# Fitting a helical minibinder to an AsnC family protein

How can a set of helices cover a β-sheet on which aromatic and aliphatic side chains lie beside charged ones? That is the problem posed by this site on an AsnC family protein from Halobacteria, here paired with a 91-residue minibinder. All structures and binding outcomes below are computed by a prediction model, not measured.

Target sequence: MVHAFIMVKTAAGKSEGLLADIRGLEDVEEAHIVAGNYDIIAEVEAEEVYDILKVVSTNLQGLTGVTDTKTYIAMD

Starting binder: GSVSKETIENLKEIAEELEEEAKRNPKLRKLLRTLANAVRKVVRLAENGEVDEERVDATEALGSYALIKGASERTLRTLLSVLKKVIKENQ

Structure prediction before any mutation:
Amino acid sequence: MVHAFIMVKTAAGKSEGLLADIRGLEDVEEAHIVAGNYDIIAEVEAEEVYDILKVVSTNLQGLTGVTDTKTYIAMD
Amino acid sequence: GSVSKETIENLKEIAEELEEEAKRNPKLRKLLRTLANAVRKVVRLAENGEVDEERVDATEALGSYALIKGASERTLRTLLSVLKKVIKENQ
Repeated sequence: MVHAFIMVKTAAGKSEGLLADIRGLEDVEEAHIVAGNYDIIAEVEAEEVYDILKVVSTNLQGLTGVTDTKTYIAMD
Repeated sequence: GSVSKETIENLKEIAEELEEEAKRNPKLRKLLRTLANAVRKVVRLAENGEVDEERVDATEALGSYALIKGASERTLRTLLSVLKKVIKENQ
């Protein structure tokens, strides 16, 4: 299993709505509003790194109001 | 440096909150203190101009995520693993 934190920037005023959308995604274990220049962290688990990257490219980056993502993969 | 004074102060507050949470949670105390110390290391690097804004921003977000009520031991261990990589990439 691979565990990752995906850091998400949202358009102004969109964070709460996007949080709900992100939490609805199948591979997302948890997601929460965070402090600072990022708005949301989504916690994802998958069998392989490829599957993590697919969640980002296919599900997260396509959501209206997501302006940027940064993925940190835990490799231990 | 390129990192704002506000962001540095936010990181310091996050580290203090992690220490306070450690006092309230004997089961996770060591882990929470380790996380607080990792955040403080980023503060020191930022104050010395030795870490870029992107990594400081990541630390602020990850640190605040660690304070979420009910965060599991697994979540905290994973966060620590990621934070150590954030610190290492600047050395």

Each design makes one change to the working design, the best binder so far, and is compared with it.

## Helix 1 and the helix 2 edge

Problem: Binder Glu13, in helix 1, has no steady contact with the target. What follows from changing Glu13 to Arg?

Solution: The change is predicted to be advantageous, and this becomes the working design. Arg13 makes no steady contact either, but the pose shifts. Binder Lys30 now packs on target His3 and Ala74, and binder Leu31 on target Phe5. Binder Glu54 loses its salt bridge to target Lys70, while binder Ala58 and Glu60 leave target Met7 and Ala35, respectively. The effect seems indirect, and the contacts do not reveal its cause.

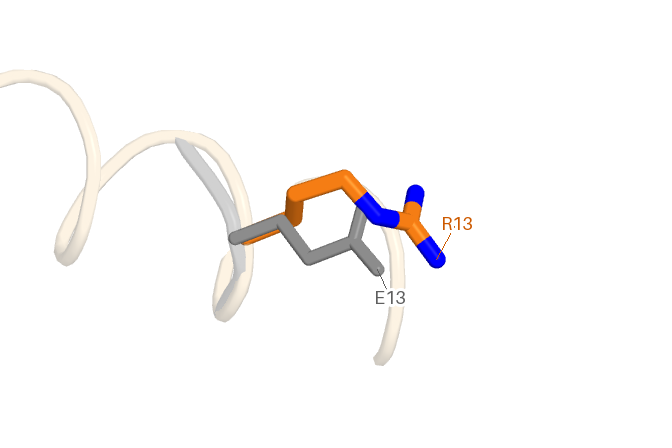
Glu13 to Arg, with the old binder laid onto the new pose, the old side chain gray and the new one orange; target residues, blue in close-ups, are too distant to appear here. Only one of the repeated predictions is pictured each time, with dashes for its possible hydrogen bonds; a bond that most other predictions lack is treated as absent in the text.

Problem: Binder Lys30, in helix 2, rests against target His3 and Ala74. How does Lys30 to Gln fare?

Solution: It is predicted to be neutral, so the working design stands. Gln30 keeps the Ala74 contact and trades His3 for a hydrogen bond to target Asp76, apparently an even exchange.

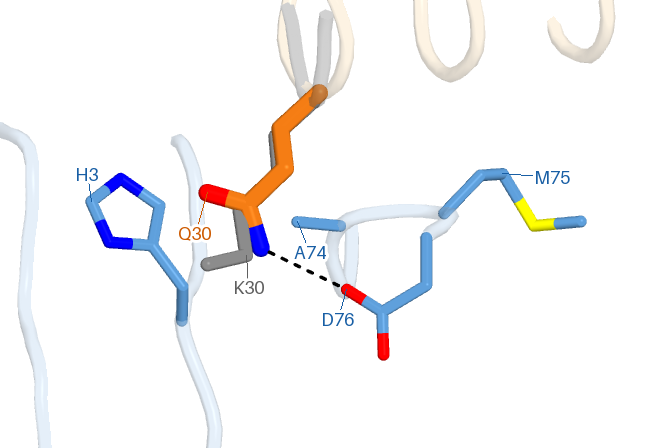
Lys30 to Gln, with target His3, Ala74, Met75 and Asp76.

Problem: What about Lys30 to Arg, at the same spot beside target His3 and Ala74?

Solution: This is predicted to be tolerated, without a gain, and Lys30 stays. Arg30 keeps both contacts, hydrogen-bonds to His3 and reaches target Phe5. This edge seems to accept various long polar side chains.

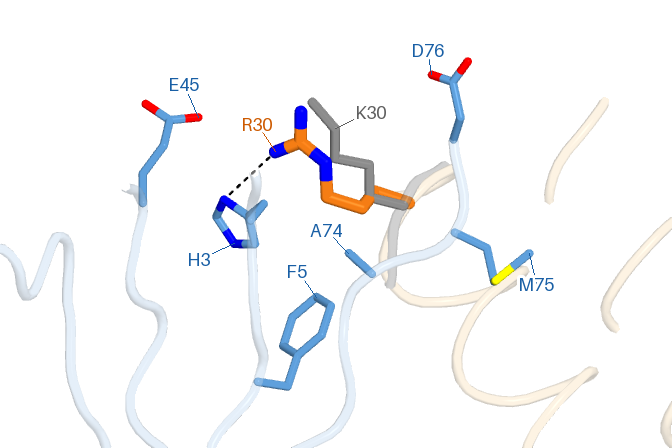
Lys30 to Arg, with target His3, Phe5, Glu45, Ala74, Met75 and Asp76.

## Helix 3 and the end of helix 4

Problem: Binder Ala58, in helix 3, packs against target Tyr38, Lys70 and Tyr72. What does Ala58 to Leu do?

Solution: The result is a large predicted loss, and Ala58 remains. The model cannot place this binder with confidence, so new contacts are unknown. Leucine probably needs more room than the position offers.

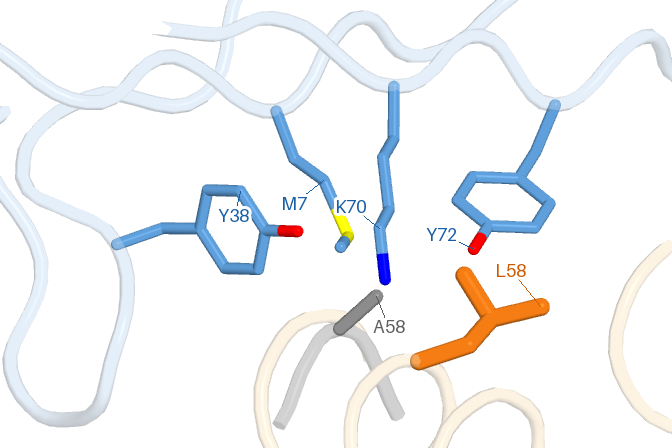
Ala58 to Leu, with target Met7, Tyr38, Lys70 and Tyr72.

Problem: Binder Arg55, in helix 3, lies near target Lys70, which is also positive. What is the effect of Arg55 to Asp?

Solution: A predicted gain makes this the working design. Asp55 forms a salt bridge with Lys70, and binder Glu54 packs against that lysine. Turning repulsion into attraction is the likely benefit, even though binder Lys41 now brings its own positive charge near Lys70.

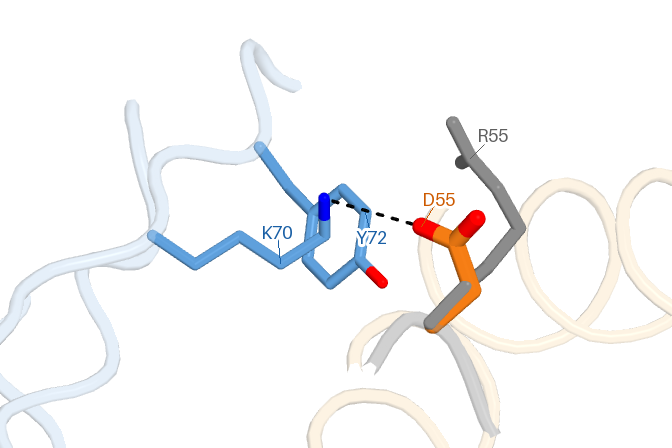
Arg55 to Asp, with target Lys70 and Tyr72.

Problem: Binder Ser64, in helix 3, only grazes target Ala35. How does Ser64 to Gln compare?

Solution: The change is predicted to be neutral and is not kept. Gln64 packs on target Val34 while binder Tyr65 loses touch with it, so one contact may simply replace another.

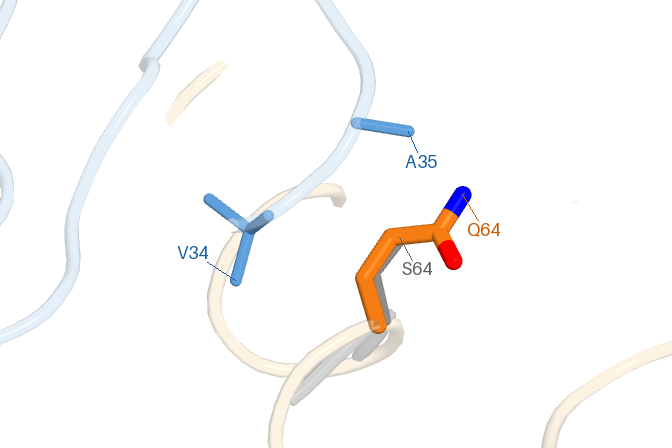
Ser64 to Gln, with target Val34 and Ala35.

Problem: Binder Ile68, in helix 3, brushes target Ile33 and Val34. What comes of Ile68 to Tyr?

Solution: Neither gain nor loss is predicted, and Ile68 stays. The new ring lies against target His32, a contact that may be too peripheral to matter.

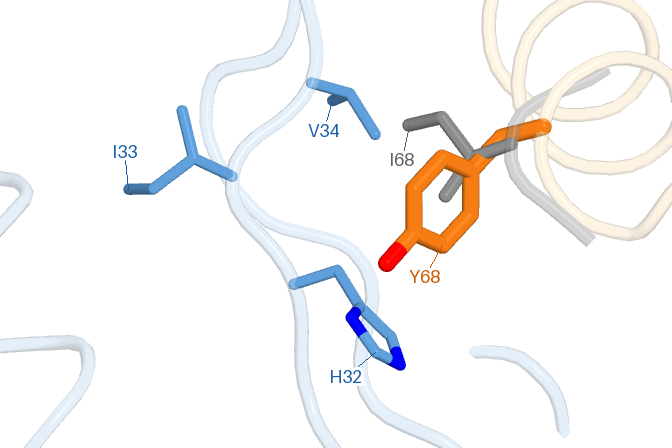
Ile68 to Tyr, with target His32, Ile33 and Val34.

Problem: Binder Asn90, at the end of helix 4, makes no lasting target contact. What happens with Asn90 to His?

Solution: Predicted binding is about the same, leaving the working design as it is. His90 also stays clear of the target, which probably explains the indifference.

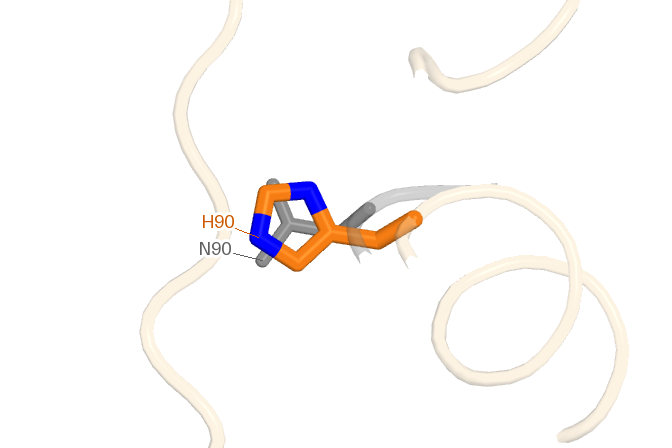
Asn90 to His, with no target residue near enough to draw.

Problem: Binder Tyr65, in helix 3, packs on target Phe5, His32, Val34, Ile41 and Glu43, and hydrogen-bonds to Glu43. How does Tyr65 to His fare?

Solution: It is predicted to be damaging, so Tyr65 is retained. His65 still touches Phe5, His32 and Ile41, but not Val34 or Glu43. The pose shifts, bringing new helix 3 contacts with target Met7, Lys70 and Tyr72 while helix 2 loses contacts with target His3, Phe5 and Asp76. The smaller ring probably cannot both cover the hydrophobic patch and reach Glu43.

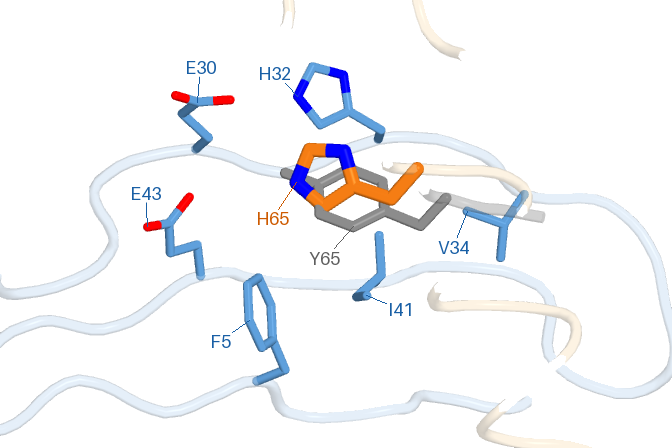
Tyr65 to His, with target Phe5, Glu30, His32, Val34, Ile41 and Glu43.

## Helices 2 and 3 across the sheet

Problem: Binder Thr34, in helix 2, sits against target Phe5 and Tyr72. What does Thr34 to Ile bring?

Solution: It brings a predicted loss, and Thr34 stays. Ile34 keeps both contacts and adds target Ala74, but binder Arg33 lets go of target Asp76 and binder Leu62 leaves Phe5. The extra bulk may disturb the fit of its neighbors.

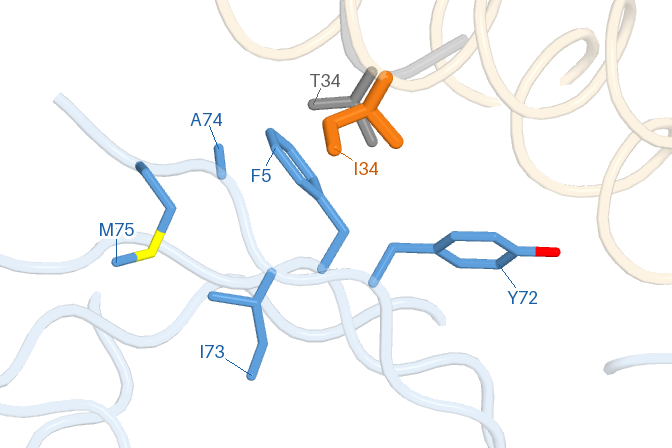
Thr34 to Ile, with target Phe5, Tyr72, Ile73, Ala74 and Met75.

Problem: Binder Arg29, in helix 2, makes only glancing contact with target Asp76. What follows from Arg29 to Ile?

Solution: The change is predicted to be tolerated but is not adopted. Ile29 has no steady contact, and binder Lys30 gains a salt bridge to target Glu45. Arg29 was probably contributing little.

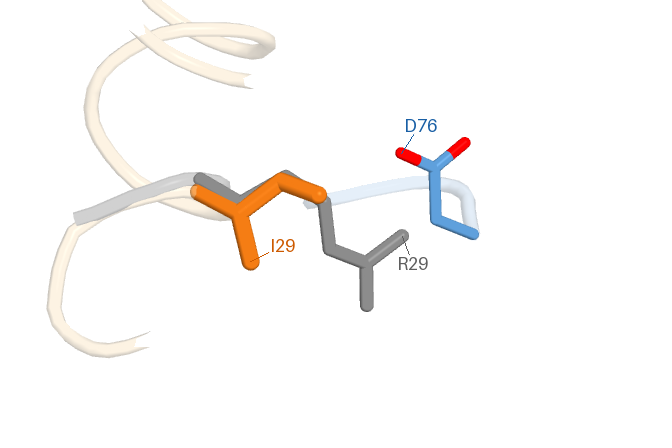
Arg29 to Ile, with target Asp76.

Problem: Binder Ala58 still lies against target Tyr38, Lys70 and Tyr72. How does Ala58 to Val do?

Solution: Valine is predicted to be strongly deleterious, and alanine remains. Val58 packs on target Met7 and Tyr72 in a shifted pose. Binder Glu54 pairs with Lys70 and binder Glu60 meets target Ala35 and Gly36, but helix 2 loses contacts with target His3, Phe5 and Asp76. Even modest added bulk seems to unseat the binder.

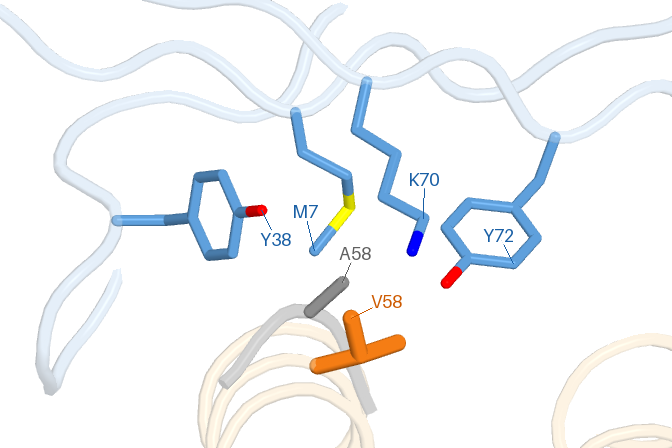
Ala58 to Val, with target Met7, Tyr38, Lys70 and Tyr72.

Problem: With Asp55 now in the binder, its Lys30 still touches target His3 and Ala74. What does Lys30 to Arg do in this setting?

Solution: Again it is predicted to be neutral, and Lys30 stays. Arg30 packs on target His3, Phe5 and Ala74, hydrogen-bonds to His3 and forms a salt bridge with target Asp76. Polar contacts at an edge may do little more than replace bonds to water.

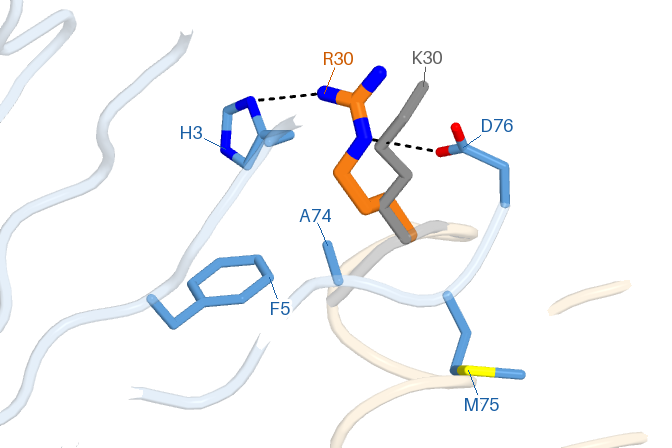
Lys30 to Arg, with target His3, Phe5, Ala74, Met75 and Asp76.

Problem: Binder Leu62, in helix 3, packs on target Phe5 and Tyr72. What is the outcome of Leu62 to Met?

Solution: Methionine is predicted to be tolerated, with no advantage, so leucine stays. Met62 keeps both contacts and reaches target Met7 and Ile41, while binder Arg33 stops packing on target Asp76. A flexible hydrophobic side chain of similar size seems to serve equally well.

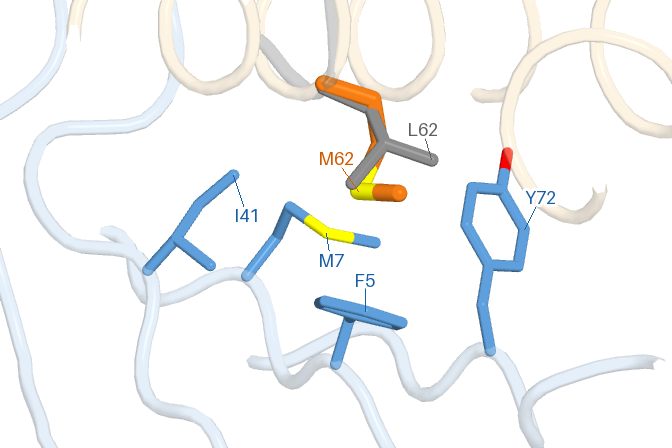
Leu62 to Met, with target Phe5, Met7, Ile41 and Tyr72.

Problem: Binder Ala58 faces target Tyr38, Lys70 and Tyr72. What happens with Ala58 to Phe?

Solution: The predicted loss is large, and Ala58 is kept. Phe58 packs on target Met7 and Tyr72. Binder Ala61 reaches Met7 and binder Glu54 pairs with Lys70, but binder Asp55 loses its salt bridge and binder Leu62 leaves Tyr72. Leucine, valine and phenylalanine all point to too little space here.

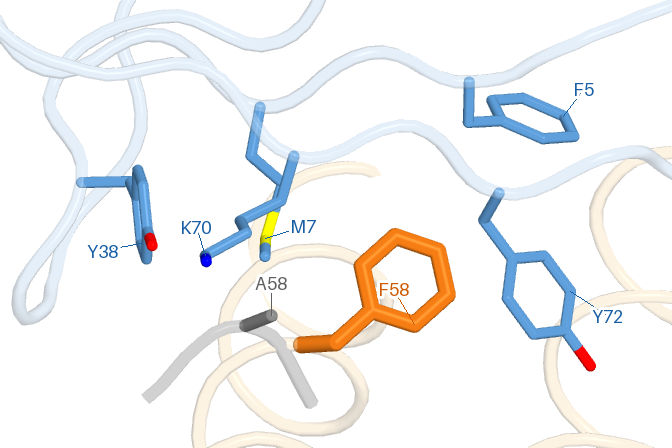
Ala58 to Phe, with target Phe5, Met7, Tyr38, Lys70 and Tyr72.

## The loops and the polar rim

Problem: Binder Arg33, in helix 2, packs on target Asp76 and hydrogen-bonds to its backbone. How does Arg33 to Tyr compare?

Solution: The change is predicted to be neutral and is set aside. Tyr33 lies against target Met75 and Asp76 without the hydrogen bond, suggesting that this bond is dispensable.

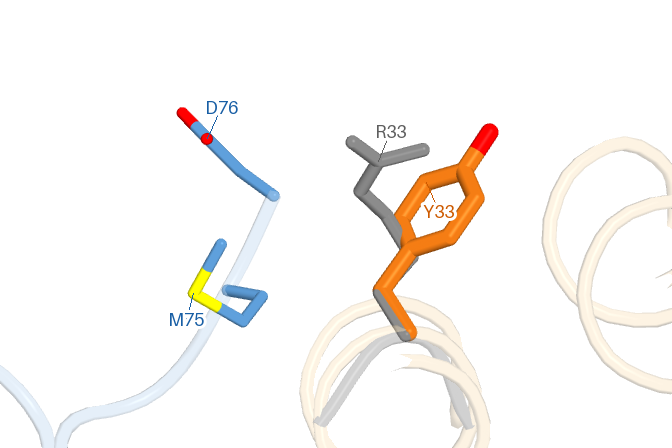
Arg33 to Tyr, with target Met75 and Asp76.

Problem: Binder Asp57, in helix 3, packs on target Asn37 and Tyr38 and hydrogen-bonds to Asn37. What comes of Asp57 to Tyr?

Solution: No appreciable difference is predicted, and Asp57 stays. Tyr57 keeps the packing but not the hydrogen bond. Binder Glu54 leaves target Lys70 for a salt bridge with target Lys9 and a hydrogen bond to Tyr38, which may compensate.

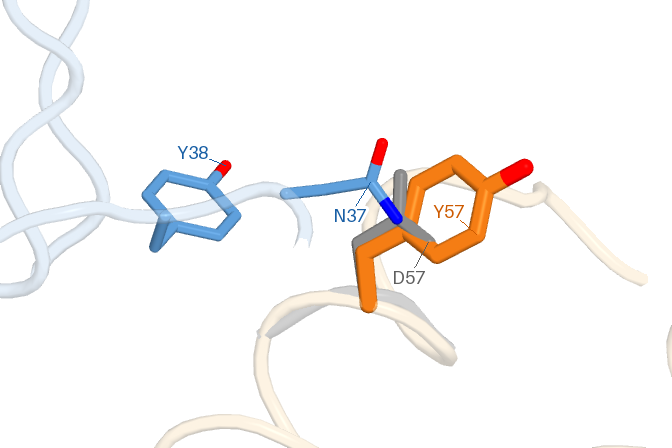
Asp57 to Tyr, with target Asn37 and Tyr38.

Problem: Binder Lys69, in helix 3, forms a salt bridge with target Glu30. What is the effect of Lys69 to Glu?

Solution: It is predicted to be deleterious, so Lys69 remains. Glu69 hydrogen-bonds to target His32 but sits near the negative charges of target Glu30 and Glu43, the likely cause. Binder Ala61 and Leu62 gain contact with target Ile41, while binder Tyr65 leaves target Val34 and binder Arg33 loses its hydrogen bond.

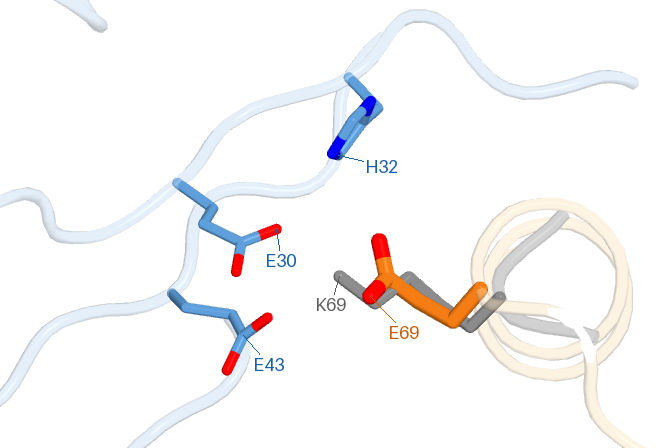
Lys69 to Glu, with target Glu30, His32 and Glu43.

Problem: Binder Arg33 rests on target Asp76, bonded to its backbone. What does Arg33 to Glu do?

Solution: The reversal is predicted to be tolerated, and the working design stands. Glu33 merely skims target Met75. As with tyrosine, giving up the arginine's hydrogen bond appears to cost little.

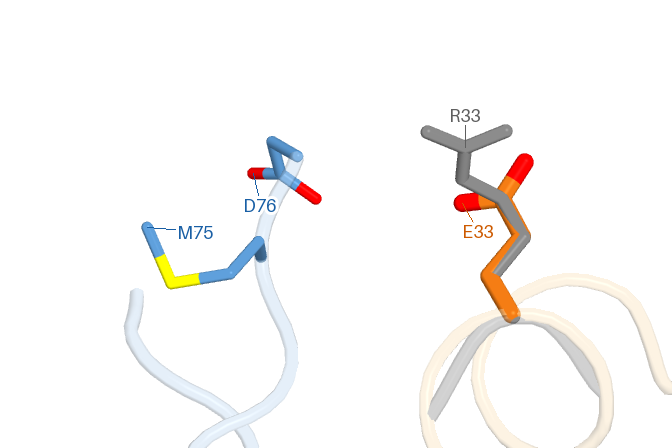
Arg33 to Glu, with target Met75 and Asp76.

## The whole interface

The best design carries Glu13 to Arg and Arg55 to Asp. It shows a large predicted gain over the start, and its interface is modelled with confidence.

Final binder: GSVSKETIENLKRIAEELEEEAKRNPKLRKLLRTLANAVRKVVRLAENGEVDEEDVDATEALGSYALIKGASERTLRTLLSVLKKVIKENQ

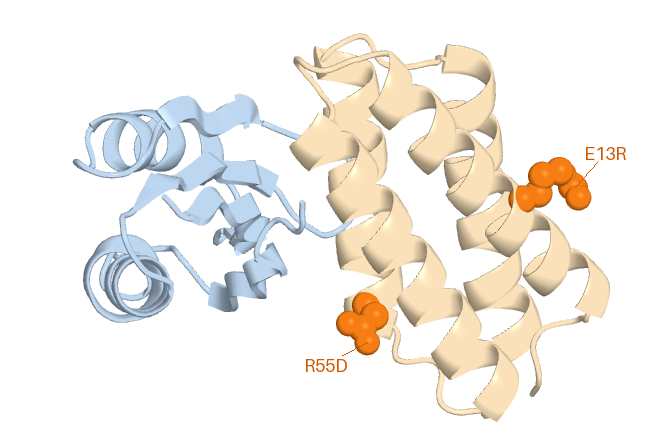
The final complex, with the target pale blue, the binder pale orange and the side chains that differ from the start as orange spheres.

The predictions favor close packing of helices 2 and 3 over target Phe5 and Tyr72. They favor alanine at binder position 58, threonine over isoleucine at 34, and leucine or methionine at 62. At 65, they favor tyrosine, which covers the hydrophobic patch and hydrogen-bonds to target Glu43.

Around this core, they favor complementary charges: aspartate at binder position 55 facing target Lys70, and lysine at 69 facing target Glu30. Arginine at 13 is also favored, although it makes no steady contact. Binder positions 29, 30, 33, 57, 64, 68 and 90 accept the alternatives tried without predicted benefit. What the predictions advise against is added bulk at 58 or 34, a smaller ring at 65, and a like charge at 55 or 69.